How does a helical protein grip a surface made largely of loops and small side chains? Such a site offers exposed backbone groups, which need well-placed hydrogen-bond partners, and nonpolar patches, which need side chains of a matching shape. The target here is the ferredoxin-type protein NapF from Paracoccaceae, and the binder is a 68-residue minibinder. All structures and binding effects below come from computational prediction, not from laboratory testing.

Target sequence: MTRRSLAACTSCGACAEACPETILEIAANGVALKPEVGECTFCGACADACPENVFADNWTMAHVMRISDDCLAKAGIACMTCRDVCPESAISMRPRIGVPFLPELDTGRCTGCAACSAACPAEAIHPVEKEPENV

Starting binder sequence: SPRRMSAALYDLLAKNQVEKDDLQQQLQQNQHQQHDQDRERMLRIMIDTHENSMVKTREKIVETRQQL

A model of the two together, with the target as the first chain:
């Protein structure tokens, strides 16, 4: 889901109905992403359906993904599933001696598609708001 | 979900076993052909890491089954 501004959202639900991956829902304060359900394919259907210009950029999300402490690798279980599914190669494995490698996410490469979240068996990967671009 | 977690844990256990077996083969080759003490130490650490990961993975499988 690519979101420009939630302020314009009227909670109409057109985007959720249009999304072929069914990853959108209407929450209390407007449209929200359901990343554990599936990944965004950047098809643009949500932007096409929205009458209020909530989705201004079909190529980037308003969020990036973040790997939380629920990650199996942080618990000592070797897992590279998120690295393997990332289409932008934004996740690499940080080597460590004597313990499983840790996934590290490069926010500069991350499109926010949520493929990693959908694939994570521990549901440890969540969207977080990007820092605003000041210029 | 518990079922998705369980399937993933079995897959991780299998992958970890394959990687451990490969490292053990490399250790035998290092001991037979050109013994390198630093490489031997690193290989043993990596094998131990996989063994410990498999232990934790099996524990998580048991925990997850109790939710099913």
């Amino acid at each position: 889901m690519t979101r420009r501004s939630l302020a314009a959202c009227t909670s109409c639900g057109a985007c959720a109905e249009a999304c072929p991956e069914t990853i959108l829902e209407i929450a209390a304060n407007g449209v929200a992403l359901k990343p554990e359900v599936g990944e965004c394919t950047f098809c643009g259907a949500c932007a096409d359906a929205c009458p209020e210009n909530v989705f201004a950029d079909n190529w980037t999300m308003a969020h990036v993904m973040r790997i939380s402490d629920d990650c199996l690798a942080k618990a000592g279980i070797a897992c590279m599933t998120c690295r393997d599914v990332c289409p932008e190669s934004a996740i690499s494995m940080r080597p460590r001696i004597g313990v499983p490698f840790l996934p590290e996410l490069d926010t500069g490469r991350c499109t926010g598609c949520a493929a990693c979240s959908a694939a994570c068996p521990a549901e440890a990967i969540h969207p977080v708001e990007k820092e605003p671009e000041n210029v | 979900s518990p079922r998705r977690m369980s399937a993933a844990l079995y897959d991780l256990l299998a992958k970890n076993q394959v990687e451990k077996d490969d490292l053990q083969q490399q250790l035998q080759q290092n001991q037979h052909q050109q013994h390198d003490q630093d490489r031997e130490r690193m290989l043993r650490i990596m094998i131990d890491t996989h063994e410990n990961s498999m232990v934790k993975t099996r524990e998580k499988i048991v925990e997850t089954r109790q939710q099913l």

At the start, the binder's S1 hydrogen-bonds through its backbone to target E123. In helix 1, R4 bonds to the backbone of target A118 and C120, while M5, A8 and L12 cover target L72, C79, P121 and A122. Helix 2, from I45 to K60, lies along target G76 to A78 and I97 to P100. Every substitution is in the binder, and each variant is made from the working design, the best so far.

Q: Where do H to D at position 32, V to A at 55 and R to K at 58 leave predicted binding, relative to the starting design?

A: About level. Position 32 in helix 1 and positions 55 and 58 in helix 2 make no lasting target contact before or after, which probably explains the tolerance. The starting design stays.

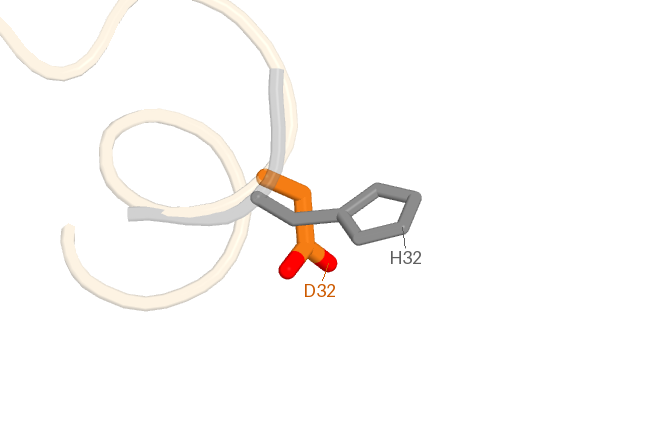
H to D at 32, with no target residue near enough to draw; close-ups show old side chains gray, new ones orange and target residues blue. These views use one predicted model apiece and draw its polar contacts as dashes; only those that persist from model to model count as bonds in the text.

Q: In which direction do R to K at 4, I to E at 45 and T to S at 49 push predicted binding?

A: Downward. K4 keeps arginine's backbone hydrogen bonds, so helix 2 is the likelier cause. Charged E45 gives up the nonpolar contact with target I97. S49, lacking threonine's methyl, loses the hydrogen bond to target G98 and only grazes G98, V99 and P100. The variant is dropped.

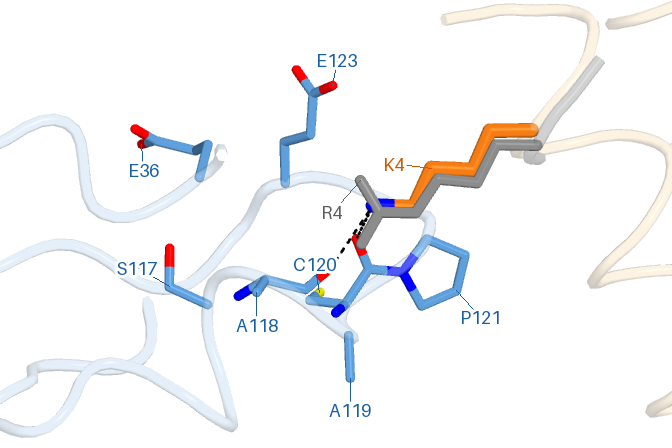
R to K at 4, with target A118, C120 and E123.

Q: Would a variant with A to L at 8 and V to A at 18 be expected to beat the working design?

A: Most likely, yes, and it becomes the working design. Position 18 is off the interface, whereas L8 offers target P121 more nonpolar surface than alanine does, a plausible but unisolated cause. Helix 1 resettles: L9 reaches P121, N16 bonds to the backbone of target A78, and M5 leaves target L72 and P121 for E123. R4 loses its bond to target C120.

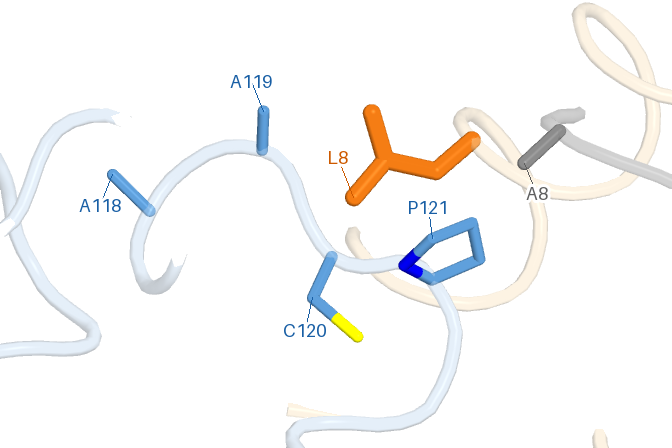
A to L at 8, with target A119 and P121.

Q: Are R to Y at 4, L to E at 8 and I to L at 45 a predicted improvement or a liability?

A: A severe liability, with no reliable bound structure. In the working design, R4 bonds to target A118 and forms a salt bridge with target E123, which tyrosine cannot do. E8 would put a charge against target P121. Either could matter more than position 45, which by now only brushes target G98. None is kept.

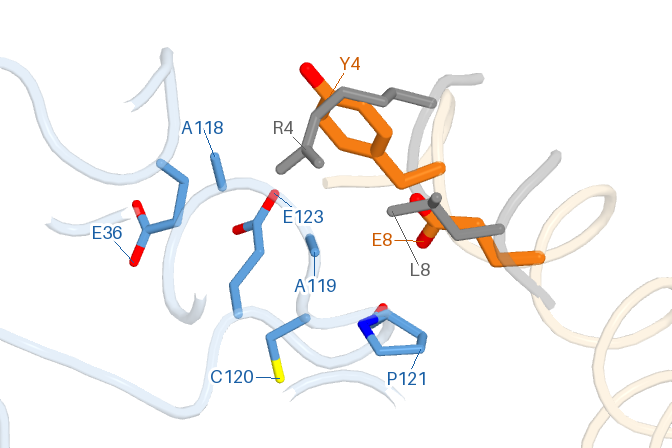
L to E at 8 and R to Y at 4, with target A118, P121 and E123.

Q: Should S to T at 1 and L to F at 9 raise or lower predicted binding?

A: Lower it sharply. F9 adds target L72 to its P121 contact, and L12 reaches target I77, but T1 and M5 both lose hold of target E123. The larger ring may shift the start of helix 1. The pair is discarded.

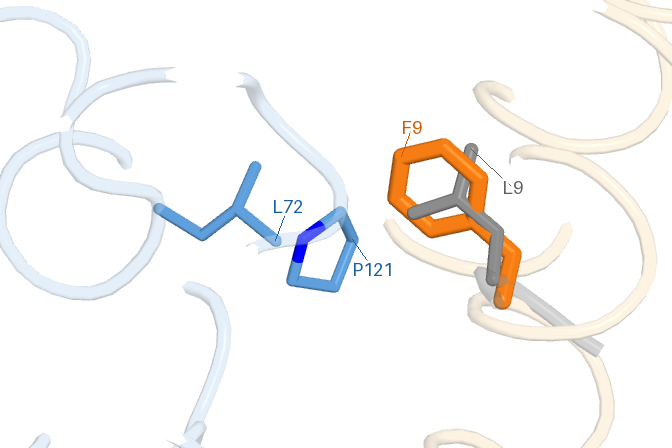
L to F at 9, with target L72 and P121.

Q: Does a variant with S to Q at 1, L to V at 8 and L to I at 12 retain, exceed or fall short of the working design's predicted binding?

A: It falls far short and is set aside. No dependable pose emerges, so the cause is uncertain. Valine and isoleucine branch close to the backbone and may fit target P121 and C79 less well than the leucines do. Position 1's hydrogen bond to target E123 is also at stake.

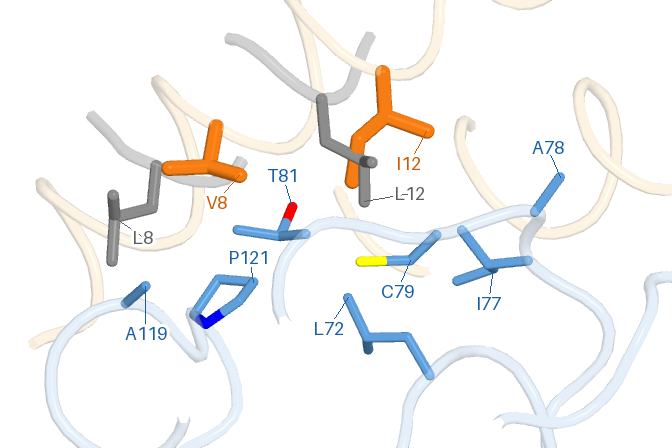
L to I at 12 and L to V at 8, with target C79, A119 and P121.

Q: Where do S to K at 1 and L to F at 8 place the variant in predicted binding?

A: Far behind the working design, which stays. F8 spreads beyond target P121 to L72, C79 and T81, and M5 and L12 gain contacts too. However, K1 and M5 slip from target E123, and L9 leaves P121. A broader footprint need not be a better fit.

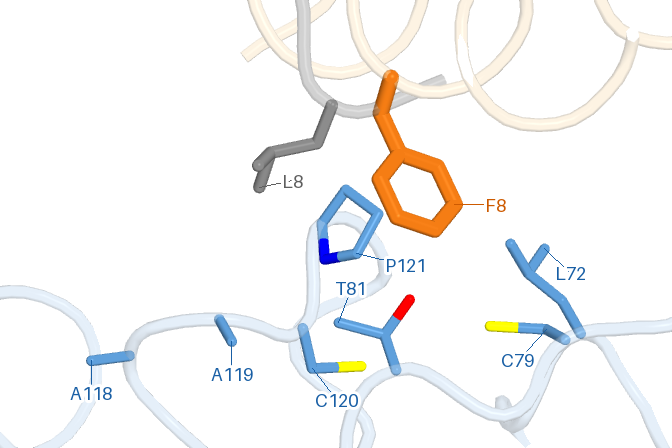
L to F at 8, with target L72, C79, T81 and P121.

Q: Which way do S to K at 1, L to F at 12 and T to Q at 57 move predicted binding?

A: Steeply downward, leaving no trustworthy pose. F12 may be too bulky where leucine meets target C79, but the bond from S1 to target E123 is again at risk. T57 only skims target I77. Blame cannot be apportioned, and none is kept.

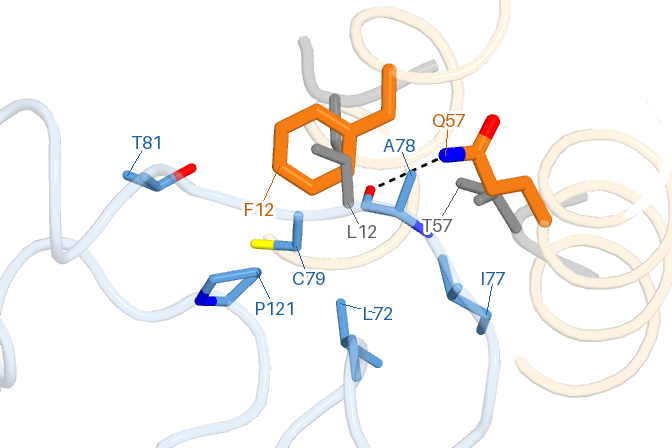
L to F at 12 and T to Q at 57, with target I77, A78 and C79.

Q: If built, would a variant with T to S at 49 and K to I at 60 be expected to outbind the working design?

A: Probably not; it is predicted to fall far short, with no settled placement, and is dropped. K60 is marginal to target L72 and I77, whereas T49 both bonds to target G98 and nestles against V99 and P100. Its missing methyl is the likelier problem.

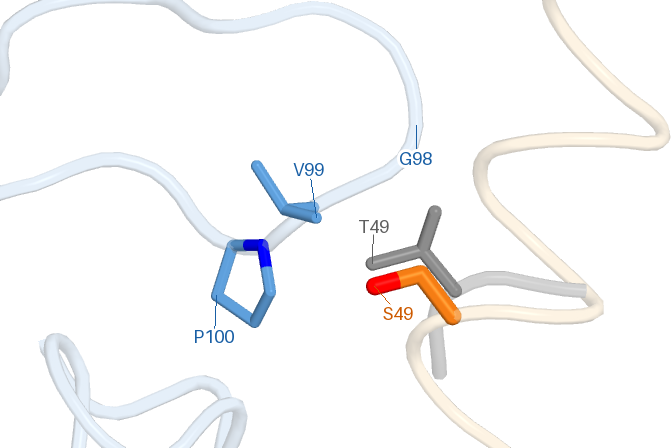
T to S at 49, with target G98, V99 and P100.

Q: Do R to V at 4, M to A at 5 and S to G at 53 help or harm predicted binding?

A: They harm it greatly, and no credible complex forms. Valine cannot supply R4's hydrogen bond or salt bridge, alanine has less reach toward target E123, and glycine lacks the hydroxyl that S53 offers the backbone of target A78. Any of these could contribute. All are discarded.

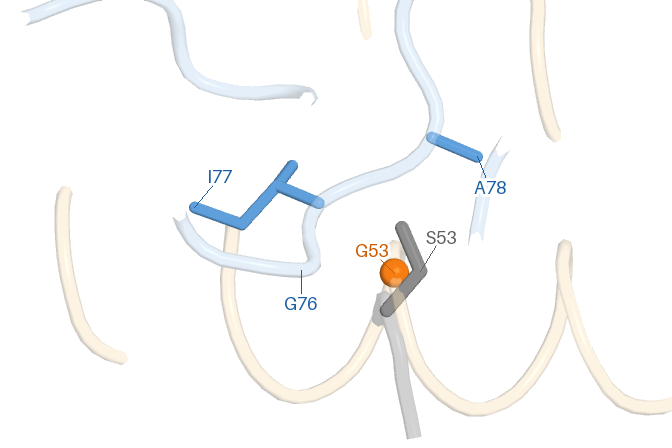
S to G at 53, with target G76, I77 and A78.

Q: Would M to Y at 5 and L to V at 9 be expected to strengthen or weaken binding?

A: Weaken it greatly, in the prediction. Y5 rests on target P121 instead of E123, while the shorter V9 hardly reaches P121. L12 gains target I77, apparently without compensating. The working design is unchanged.

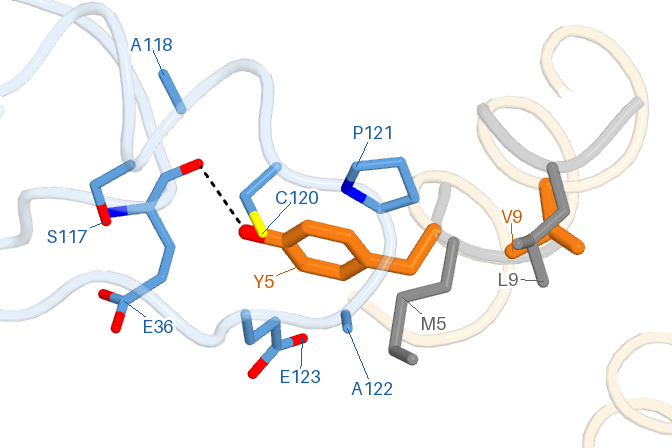
M to Y at 5 and L to V at 9, with target P121 and E123.

Q: With T to A at 49 and K to L at 60, is predicted binding retained, exceeded or reduced?

A: Greatly reduced, so neither is kept. L60 stays as peripheral as lysine, but A49 loses the bond to target G98 and the contacts with V99 and P100. M5 also leaves target E123. Position 49 again appears to need threonine's hydroxyl and methyl together.

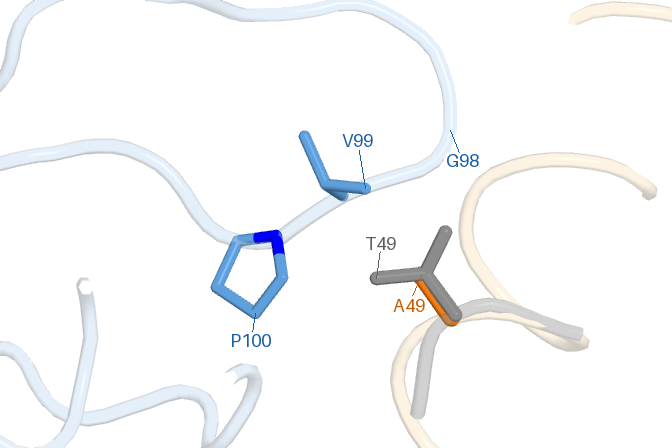
T to A at 49, with target G98, V99 and P100.

Q: Where does a variant with M to I at 5 and S to L at 6 stand in predicted binding?

A: Ahead, and both substitutions are carried forward. I5 lies against target E123 as methionine did, and position 6 still makes no stable target contact. L8 gains target A119, while T49 loses its packing on target G98 but keeps the hydrogen bond. A less flexible side chain at 5 or a helix-favoring leucine at 6 might steady helix 1.

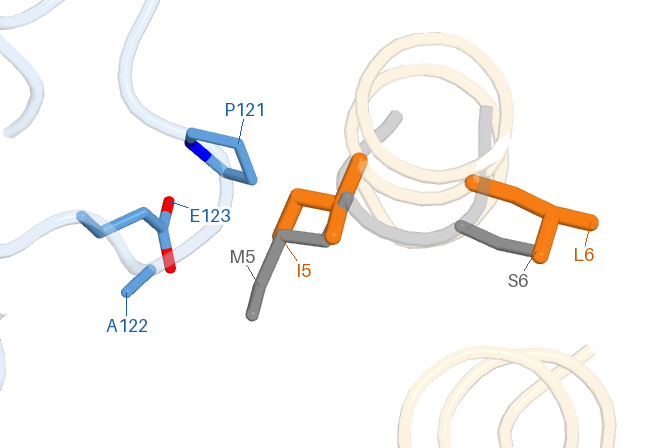
M to I at 5 and S to L at 6, with target P121, A122 and E123.

Q: In which direction do N to K at 16 and S to G at 53 push predicted binding?

A: Far downward, with no convincing pose. N16 and S53 bond to the backbone of target A78 from different helices, and S53 also contacts target I77. Long, flexible lysine and helix-loosening glycine probably undo that grip. The pair is dropped.

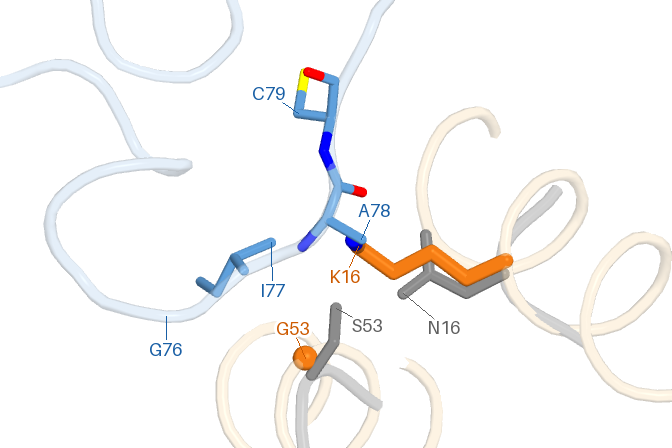
S to G at 53 and N to K at 16, laid onto the earlier design's pose beside target I77, A78 and C79.

Q: Would a variant with I to V at 45 and T to S at 49 be predicted to beat the working design?

A: No, it would fall far short, and it is not kept. Position 45 only brushes target G98 either way. S49 again loses the G98 hydrogen bond and loosens from target V99 and P100, and L8 leaves target A119. Threonine's methyl may both fill space and orient the hydroxyl.

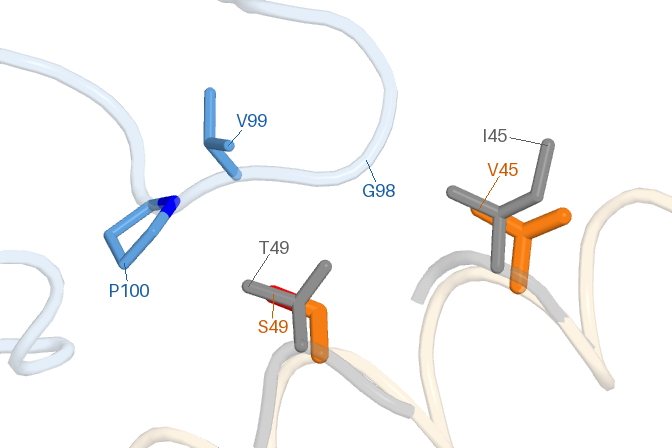
T to S at 49 and I to V at 45, with target G98, V99 and P100.

Q: Are L to S at 8 and V to A at 55 an asset or a liability for predicted binding?

A: A liability, and both are dropped. Small, polar S8 still touches target P121 but loses A119, although T49 regains its packing on target G98. Alanine at 55 is off the interface and belonged to the earlier neutral variant, so leucine's lost bulk is the probable cause.

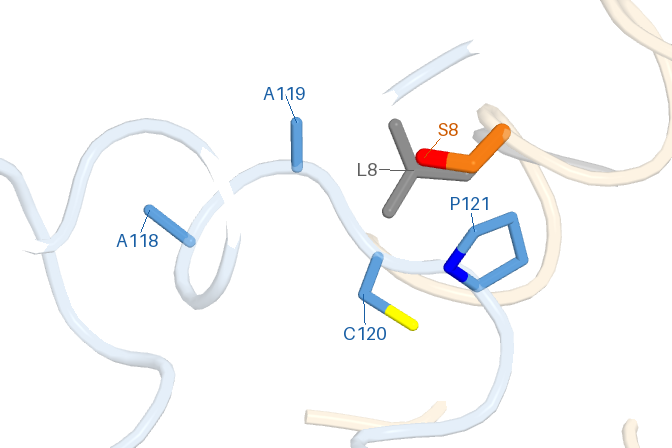
L to S at 8, with target A119 and P121.

Q: Should E to A at 19, Q to N at 34 and H to Y at 50 raise or lower predicted binding?

A: Raise it, and this becomes the working design. Positions 19 and 34 in helix 1 hold no steady target contact. In helix 2, H50 only grazes target A78, whereas the larger Y50 ring settles against it. That is the likeliest source of the gain, though it is not tested alone.

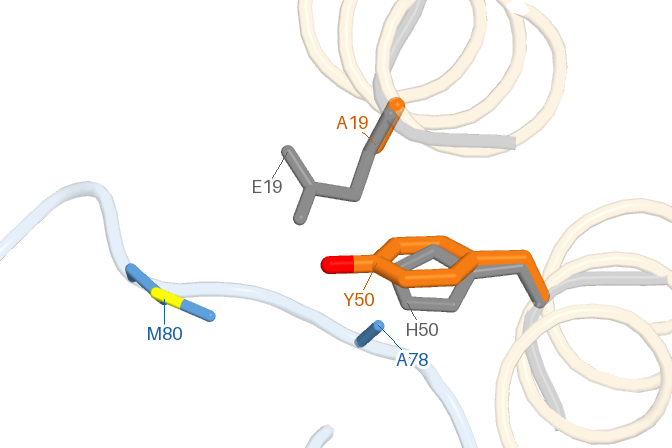
H to Y at 50 and E to A at 19, with target A78 and M80.

Q: Does a variant with R to Q at 4 and L to T at 8 match, exceed or trail the working design's predicted binding?

A: It trails badly and is discarded. Shorter, uncharged Q4 loses the bond to the backbone of target A118, and T8 keeps target P121 but loses A119. Both positions seem to need reach.

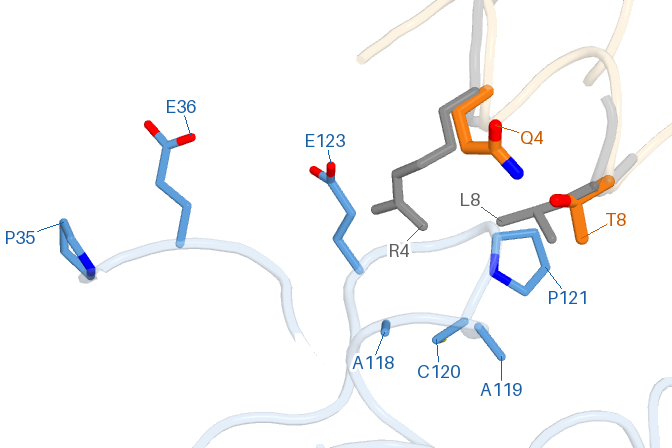
L to T at 8 and R to Q at 4, with target A118, A119 and P121.

Q: Where do I to P at 5 and S to T at 53 leave the variant in predicted binding?

A: Far behind, and neither is kept. The contacts do not explain it: P5 still meets target E123, T53 preserves serine's interactions with target I77 and A78, and R4 gains a bond to the backbone of target E36. Proline may distort helix 1, or threonine's methyl may crowd the target loop.

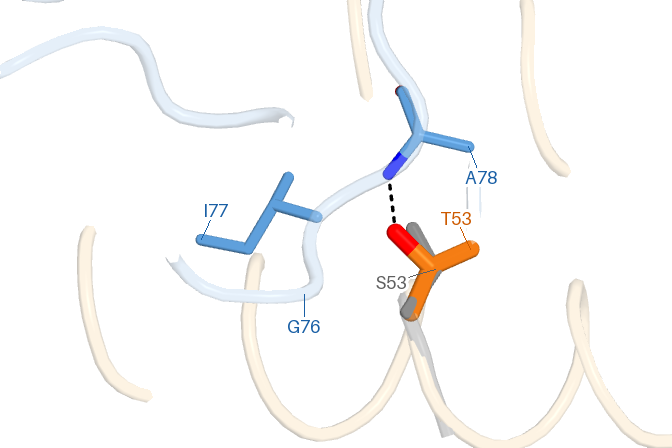
S to T at 53, with target G76, I77 and A78.

The best design overall is the variant that introduces Y50. It carries I5, L6, L8, A18, A19, N34 and Y50, has a confidently modelled interface, and is predicted to bind far better than the start.

Final binder sequence: SPRRILALLYDLLAKNQAAKDDLQQQLQQNQHQNHDQDRERMLRIMIDTYENSMVKTREKIVETRQQL

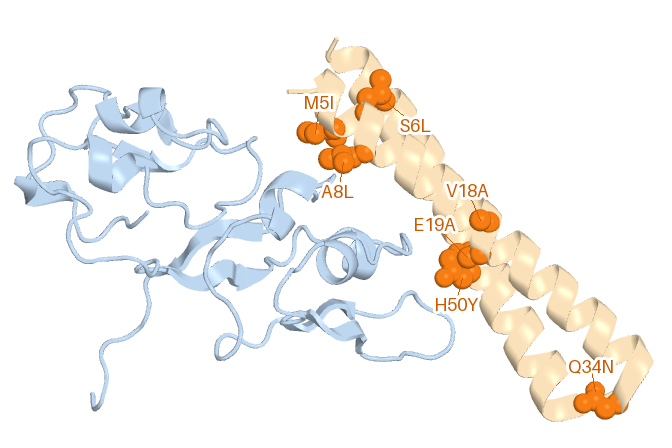
The final complex, with the target pale blue, the binder pale orange and side chains that differ from the start as orange spheres.

For this target, the predictions favor medium-sized aliphatic side chains along helix 1: I5 against target E123, L8 over A119 and P121, L9 on P121 and L12 on C79. They favor hydrogen bonds to the target's backbone, from binder R4 to A118, N16 and S53 to A78, T49 to G98 and K56 to A75. T49 also fits against target V99 and P100, K56 lies along G76 and I77, and an aromatic Y50 covers A78.

Since substitutions come in groups, the warnings are inferences. The predictions disfavor serine or alanine at 49, small or polar residues at 8, aromatics at 5, 8, 9 or 12, proline at 5, glycine at 53 and loss of the long basic side chain at 4. Every variant that replaces S1 also fares poorly, although S1 is not among the final contacts. Binder positions away from the target, such as 32, 55 and 58, appear the most tolerant.